# Reshaping a minibinder against a Lactobacillaceae toxin

The target is a Lactobacillaceae toxin, or possibly one domain of it: MICMYAYEKLASEYPNININYHHKMPHHLAGLYLGDGDILLNPSVSNTKMYETLQEEIAHYDTTVGDIVTKDTIDSRKQEHRARSLAMTRAVSLDKLIYCHNHGLWELDEIADYCNVDVEYLTDAINNYRVKRGLTFAYKGYRFDLRKNVKIEKI

The starting binder has 80 residues: MTELEKMEAHAEREALKAMKARYAAFMSLSVEEIEQTIDFLKSAHANTTKEKLKVQLQVAVDFVEKVLVDSIAERKRRGE

The predicted pose of the binder on its target:
Amino acid sequence: MICMYAYEKLASEYPNININYHHKMPHHLAGLYLGDGDILLNPSVSNTKMYETLQEEIAHYDTTVGDIVTKDTIDSRKQEHRARSLAMTRAVSLDKLIYCHNHGLWELDEIADYCNVDVEYLTDAINNYRVKRGLTFAYKGYRFDLRKNVKIEKI
Amino acid sequence: MTELEKMEAHAEREALKAMKARYAAFMSLSVEEIEQTIDFLKSAHANTTKEKLKVQLQVAVDFVEKVLVDSIAERKRRGE
């Protein structure tokens, strides 16, 4: 059975968000959060880029960051970071990392492919976890060790 | 420094980085690419019948027009 692309599955999880797909968007413009749940999304970029972009724009919605009007304030800068942190946590969730561990997806490129992100984004997400949770922590009966890459072991 | 203060300081740095990245992404475009973005947003604004979206698109036009002005001024400073 042909499955929906990751960005389609993600969009279906947020019925209150209005995603405006515009084929005429310039290729350099992957997406734009317009505020109040309205998102522009460029379907001419790669499916991986669409997923990454949609996660970022949904995170803007969820954190109330940002329509473009508010980004020059200190509050907007904090909210933009919260949106990016939330997007990375959703795209590269701890549950997905556990899945990858349990199913033999141990190399960064394999994990990135499973999460539908590129390796650079995955690395940023791992760094985000290091800051928010520390270099080692427990989650759902697993010990995470992020000192080098992602090392997981069942407790 | 408390763990909350460390998280807030990191959040501020990352927020500034993200805002700089979005503004810088637009500023890194050629003048032509910035103009193409404005033209697209104006066309989307003209073609929508949704009043809320129309207002939001006008705000986006205004932002990218500011980027255009800033880009031209920066190129003048560099002698381009």

The target site includes a strand spanning G31 to G35, the nearby acids D36 and D38, a loop carrying P26 and H28, and a stretch from V69 to E80. All effects on binding described here, like the structures, are computed rather than measured. Each candidate applies one or more replacements to the running best binder.

## 1. What does Q56F do?

Q56F is predicted to stabilize the complex greatly, and this candidate becomes the running best. On binder helix 3, glutamine hydrogen-bonds to target D38 and the backbone of L34 and G35. Phenylalanine gives up those bonds and lies against all three residues plus D36. The binder also shifts, bringing its E14 to target D36 and its A18 to Y33 and L34. Both nonpolar packing and the new position may contribute.

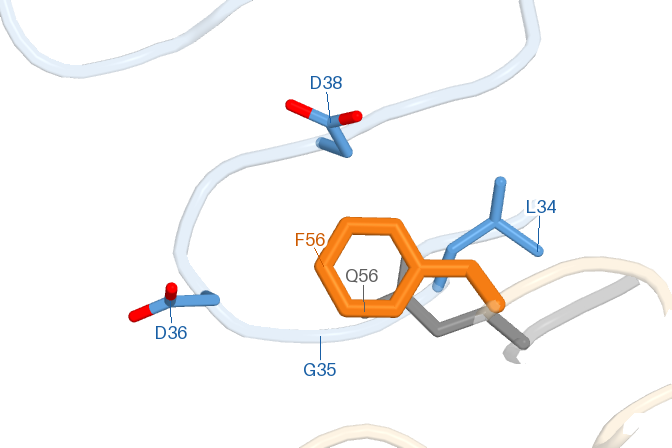
Q56F beside target L34, G35, D36 and D38, with the old side chain gray, the new one orange and target residues blue. Only one of the repeated predictions is pictured each time, with dashes for its possible hydrogen bonds; the description keeps to bonds found in a majority of the models.

## 2. How do E14R, Y23Q, L41N and L53S fare?

Together they are predicted to destabilize the complex severely. Beforehand, binder E14 rests against target D36 and binder L53 against N20, while positions 23 and 41 make only glancing contact. The candidate cannot be placed reliably. Making two leucines polar may weaken packing, but no single replacement can be blamed.

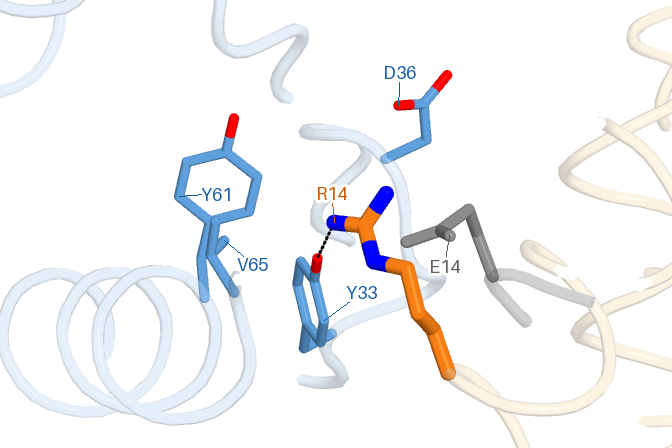
E14R with target Y33, D36, Y61 and V65.

## 3. What follows from R22Q and L41I?

Predicted stability hardly changes, so the running best stays. On binder helix 1, R22 forms salt bridges with target E57 and E80. Glutamine loses them but keeps contact with H60 and hydrogen-bonds to the Y33 backbone, which may compensate. Binder I41, like the leucine, only grazes target L32.

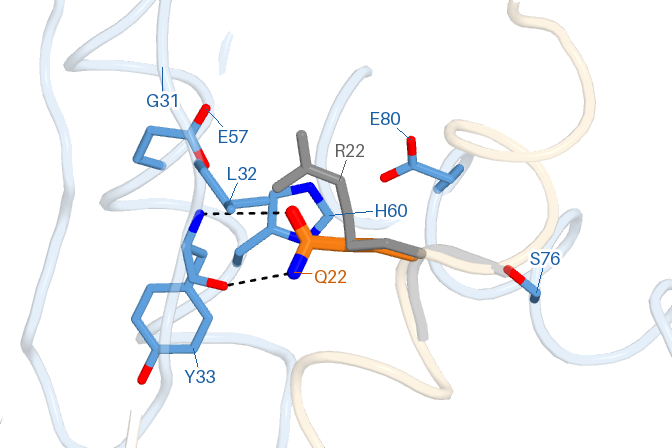
R22Q among target Y33, E57, H60 and E80.

## 4. Does A44D make a difference?

The modelled complex is about as stable as before, and A44D is not kept. Alanine on binder helix 2 just reaches target H22, whereas aspartate hydrogen-bonds to it. Binder L53 meanwhile loses target N20, possibly offsetting the gain.

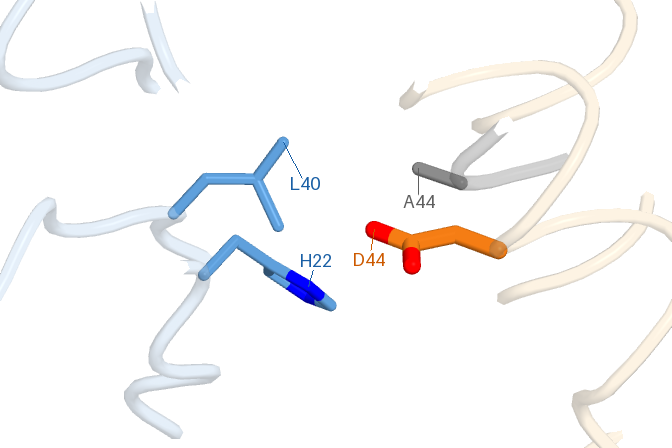
A44D near target H22 and L40.

## 5. What about K17Y, F26M, L29Q and L41F?

Strong destabilization is predicted. The larger F41 reaches target L29 and L32, but binder position 17 leaves target V69, position 29 loosens from H28, and position 26 loses its faint contact. Binder M19 and L57 also both lose target L34. These losses may outweigh what the new ring adds.

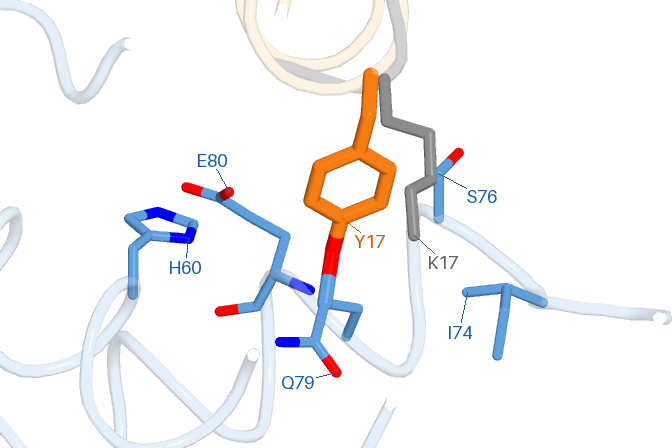
K17Y near target I74 and Q79, with the old binder laid onto the new pose.

## 6. How does A25H pair with L41Y?

The pair is predicted to destabilize the complex sharply. Binder A25 originally brushes target E80, and binder L41 brushes L32 and L40. Larger polar rings might crowd these spots, but there is no dependable structure to confirm it.

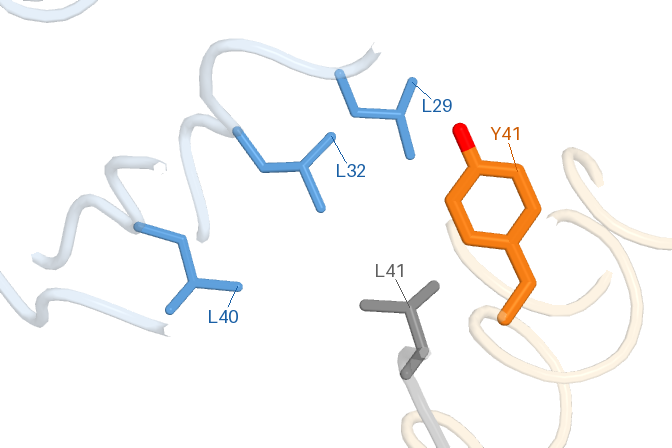
L41Y beside target L29, L32 and L40.

## 7. What happens with T37F and F56N?

A much less stable complex is predicted, with no trustworthy placement of the binder. Phenylalanine cannot reproduce threonine's side-chain hydrogen bond to target H28, and asparagine puts a polar group where F56 covers target L34 and its neighbors. Either change could be responsible.

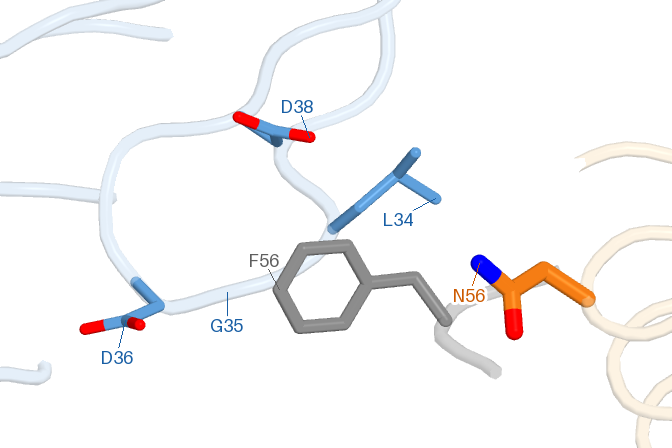
F56N laid onto the earlier pose, with target L34, G35, D36 and D38.

## 8. Where do A21N, R22S, A25N and L29T lead?

They are predicted to destabilize the complex heavily, leaving its arrangement uncertain. Serine cannot make the salt bridges from binder R22 to target E57 and E80, and threonine offers target H28 less nonpolar surface than leucine. Since candidate 3 tolerates losing those bridges, charge alone is an unlikely explanation.

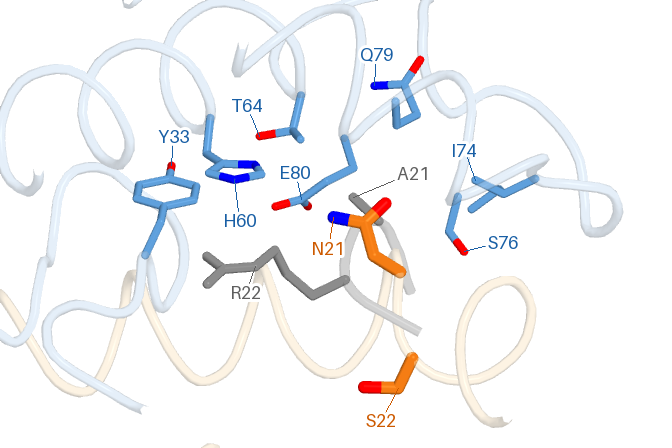
R22S and A21N laid onto the earlier pose, with target H60, S76, Q79 and E80.

## 9. What is the effect of L53W?

This single replacement is predicted to destabilize the complex greatly. Leucine on binder helix 3 sits against target N20. Tryptophan may be too bulky there, although the candidate yields no reliable structure in which to check.

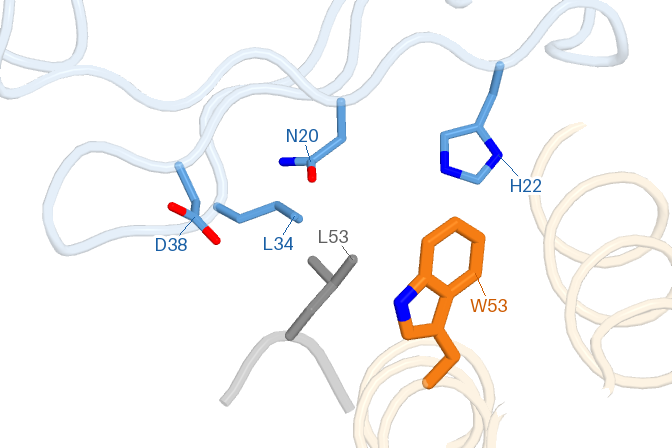
L53W laid onto the earlier pose, with target N20, H22, L34 and D38.

## 10. Does E14Q change anything?

Computed stability is essentially unchanged, and the binder keeps E14. Both side chains lean on target D36 from helix 1. Removing a negative charge beside an acid brings no evident benefit, suggesting that charge matters little at this contact.

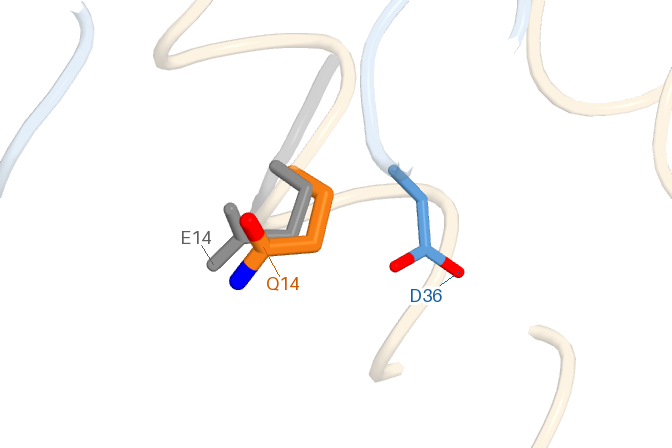
E14Q next to target D36.

## 11. How does the complex respond to F56K?

F56K is predicted to destabilize it strongly. Lysine retains much of the ring's packing, forms salt bridges with target D36 and D38, and hydrogen-bonds to the G35 backbone. Yet the binder shifts, and its E14 and A18 lose the contacts gained in candidate 1. That loss, along with the cost of stripping water from a charge, may outweigh the new bonds.

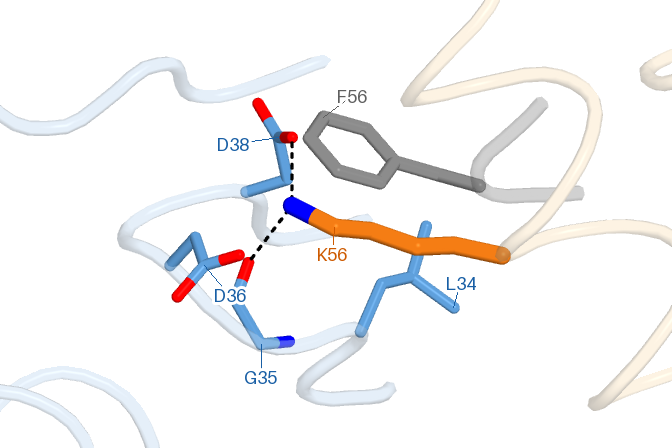
F56K with target L34, G35, D36 and D38.

## 12. What comes of K20N and D70E?

They are predicted to stabilize the complex, and both enter the running best. On binder helix 3, the longer glutamate makes a salt bridge to target K71 that aspartate does not. On helix 1, position 20 trades packing against target I74 for light contacts around V69 to K71, while binder Y23 gains K71 and D72. Closer engagement of this loop plausibly helps, though the replacements cannot be credited separately.

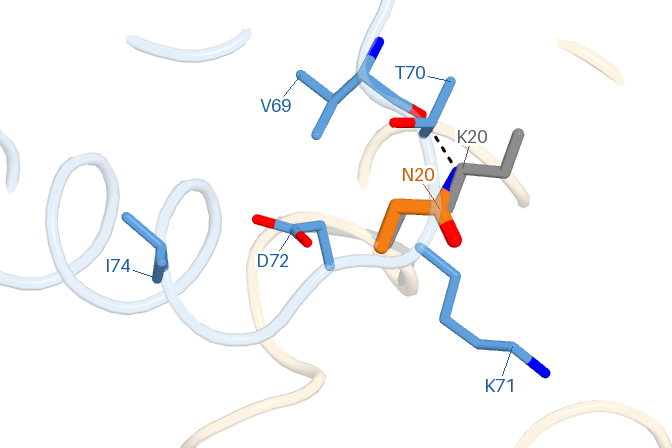
K20N near target V69, T70, K71, D72 and I74.

## 13. What do R22T and A60G do together?

The prediction is a destabilized complex. Threonine loses arginine's salt bridge to target E57, its hydrogen bond to the G31 backbone and most of its packing. Glycine removes a faint contact with target L34 and may loosen binder helix 3. Either could account for the decline.

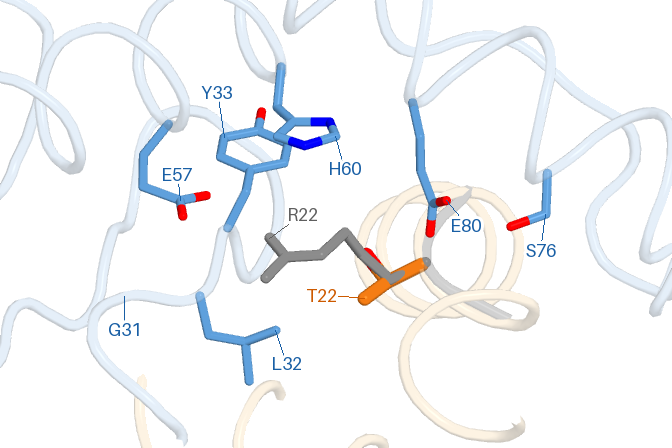
R22T among target G31, L32, E57, H60 and E80.

## 14. How do A25Q, F26Y, A44F and F56V turn out?

This set is predicted to destabilize the complex. Binder Q25 adds packing against target E80, Y26 keeps target L32, and F44 meets target N20, H22 and L40. However, V56 retains only L34 of the ring's four partners, and binder A18, Q36 and L53 each lose a contact. The added bulk may disturb the fit elsewhere.

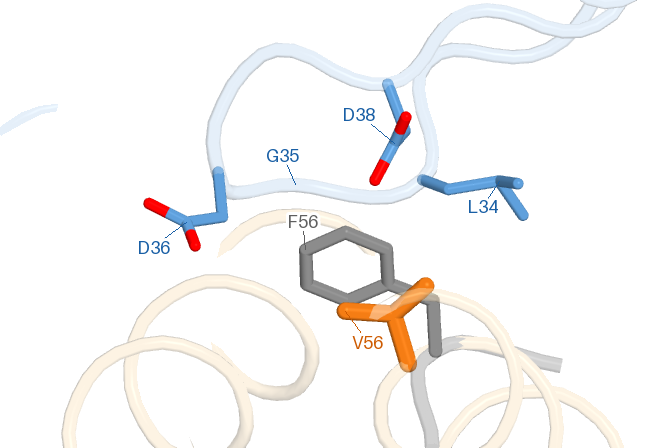
F56V beside target L34, G35, D36 and D38.

## 15. Do K17G, L41T, K50I and F63M matter?

Predicted stability stays roughly level, and none is carried forward. Binder position 50 loses its hydrogen bond to target N20, while M63 preserves phenylalanine's contact with target K71. Positions 17 and 41 have little contact to give up, which may explain their tolerance here.

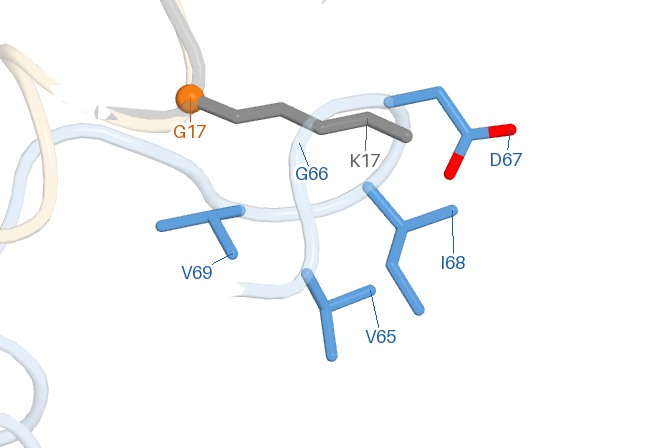
K17G alongside target V65 through V69.

## 16. What results from A24F, K50R, A60Y and F63L?

Destabilization is predicted. Binder R50 adds a salt bridge to target D38, and Y60 settles against target L32 and L34. But F24 loses alanine's backbone hydrogen bond to target S76, L63 lets go of target K71, and binder E14, M19 and A21 shed contacts. The larger rings may unsettle helix 1.

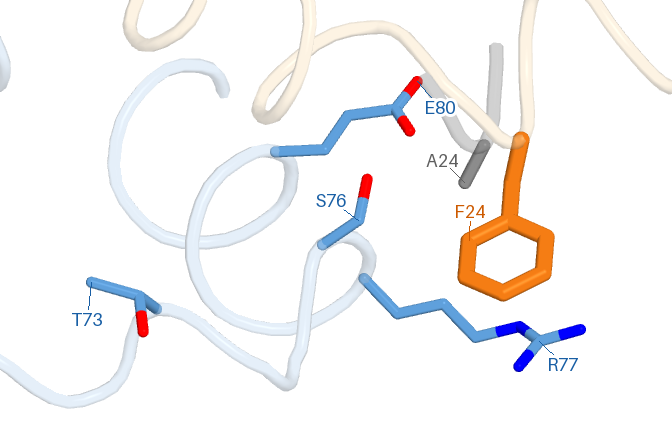
A24F with target T73, S76, R77 and E80.

## 17. What happens with V31E, E35K, K50D and F56A?

The combination is predicted to stabilize the complex and becomes the running best. Binder A56 only skims target L34, and D50 loses lysine's hydrogen bond to target N20. Elsewhere, binder K52 gains a salt bridge to target D38, L53 meets that same residue, and binder E14 reaches G35. A small side chain at 56 may let its neighbors approach. Binder positions 31 and 35 make no lasting target contact before or after, so contacts cannot explain any part they play.

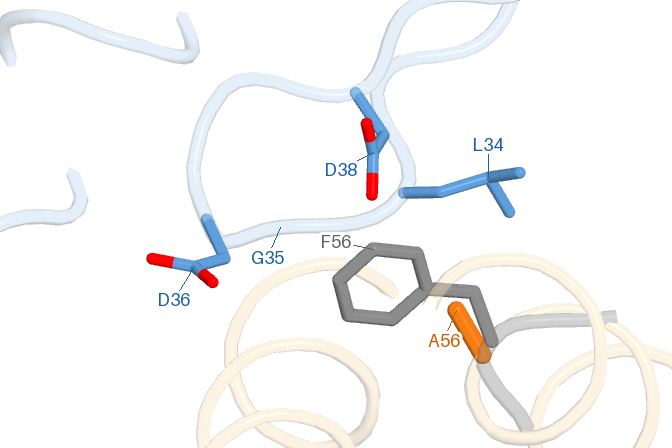
F56A near target L34, G35, D36 and D38.

## What does this target want from a binder?

Candidate 17 is the overall best, predicted to form a far more stable complex than the starting design. It carries K20N, V31E, E35K, K50D, Q56A (by way of phenylalanine) and D70E.

Its sequence is: MTELEKMEAHAEREALKAMNARYAAFMSLSEEEIKQTIDFLKSAHANTTDEKLKVALQVAVDFVEKVLVESIAERKRRGE

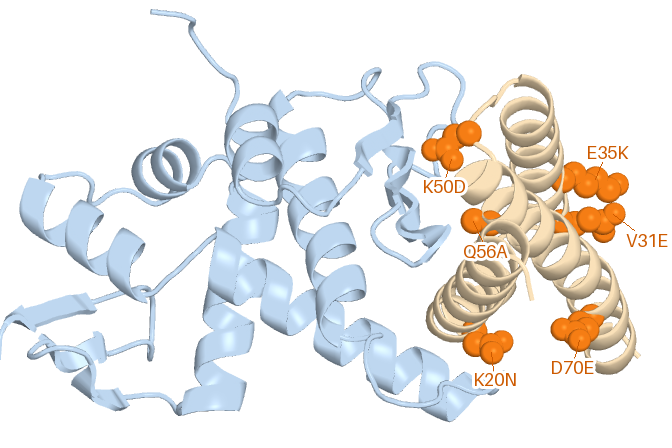
The whole final complex, with the target pale blue, the binder pale orange and side chains that differ from the start as orange spheres.

The predictions favor an interface shared across three binder helices. On helix 1, nonpolar A18 and M19 cover target L32 to L34, while N20 and Y23 meet the loop around target K71. Binder R22 pairs with target E57 and E80, although glutamine is tolerated in one candidate. On helix 2, the T37 hydroxyl bonds to target H28 and aromatic F40 lies against the region around P26. Helix 3 supplies complementary charges, with K52 facing target D36 and D38 and E70 facing K71.

At binder position 56, the predictions favor phenylalanine, or alanine with its accompanying replacements. Nonpolar character is no guarantee, as the valine candidate shows. They disfavor lysine at 56, tryptophan in place of L53 and, less certainly, combinations that shorten R22 to serine or threonine. A new salt bridge or ring contact is best judged alongside the contacts lost elsewhere.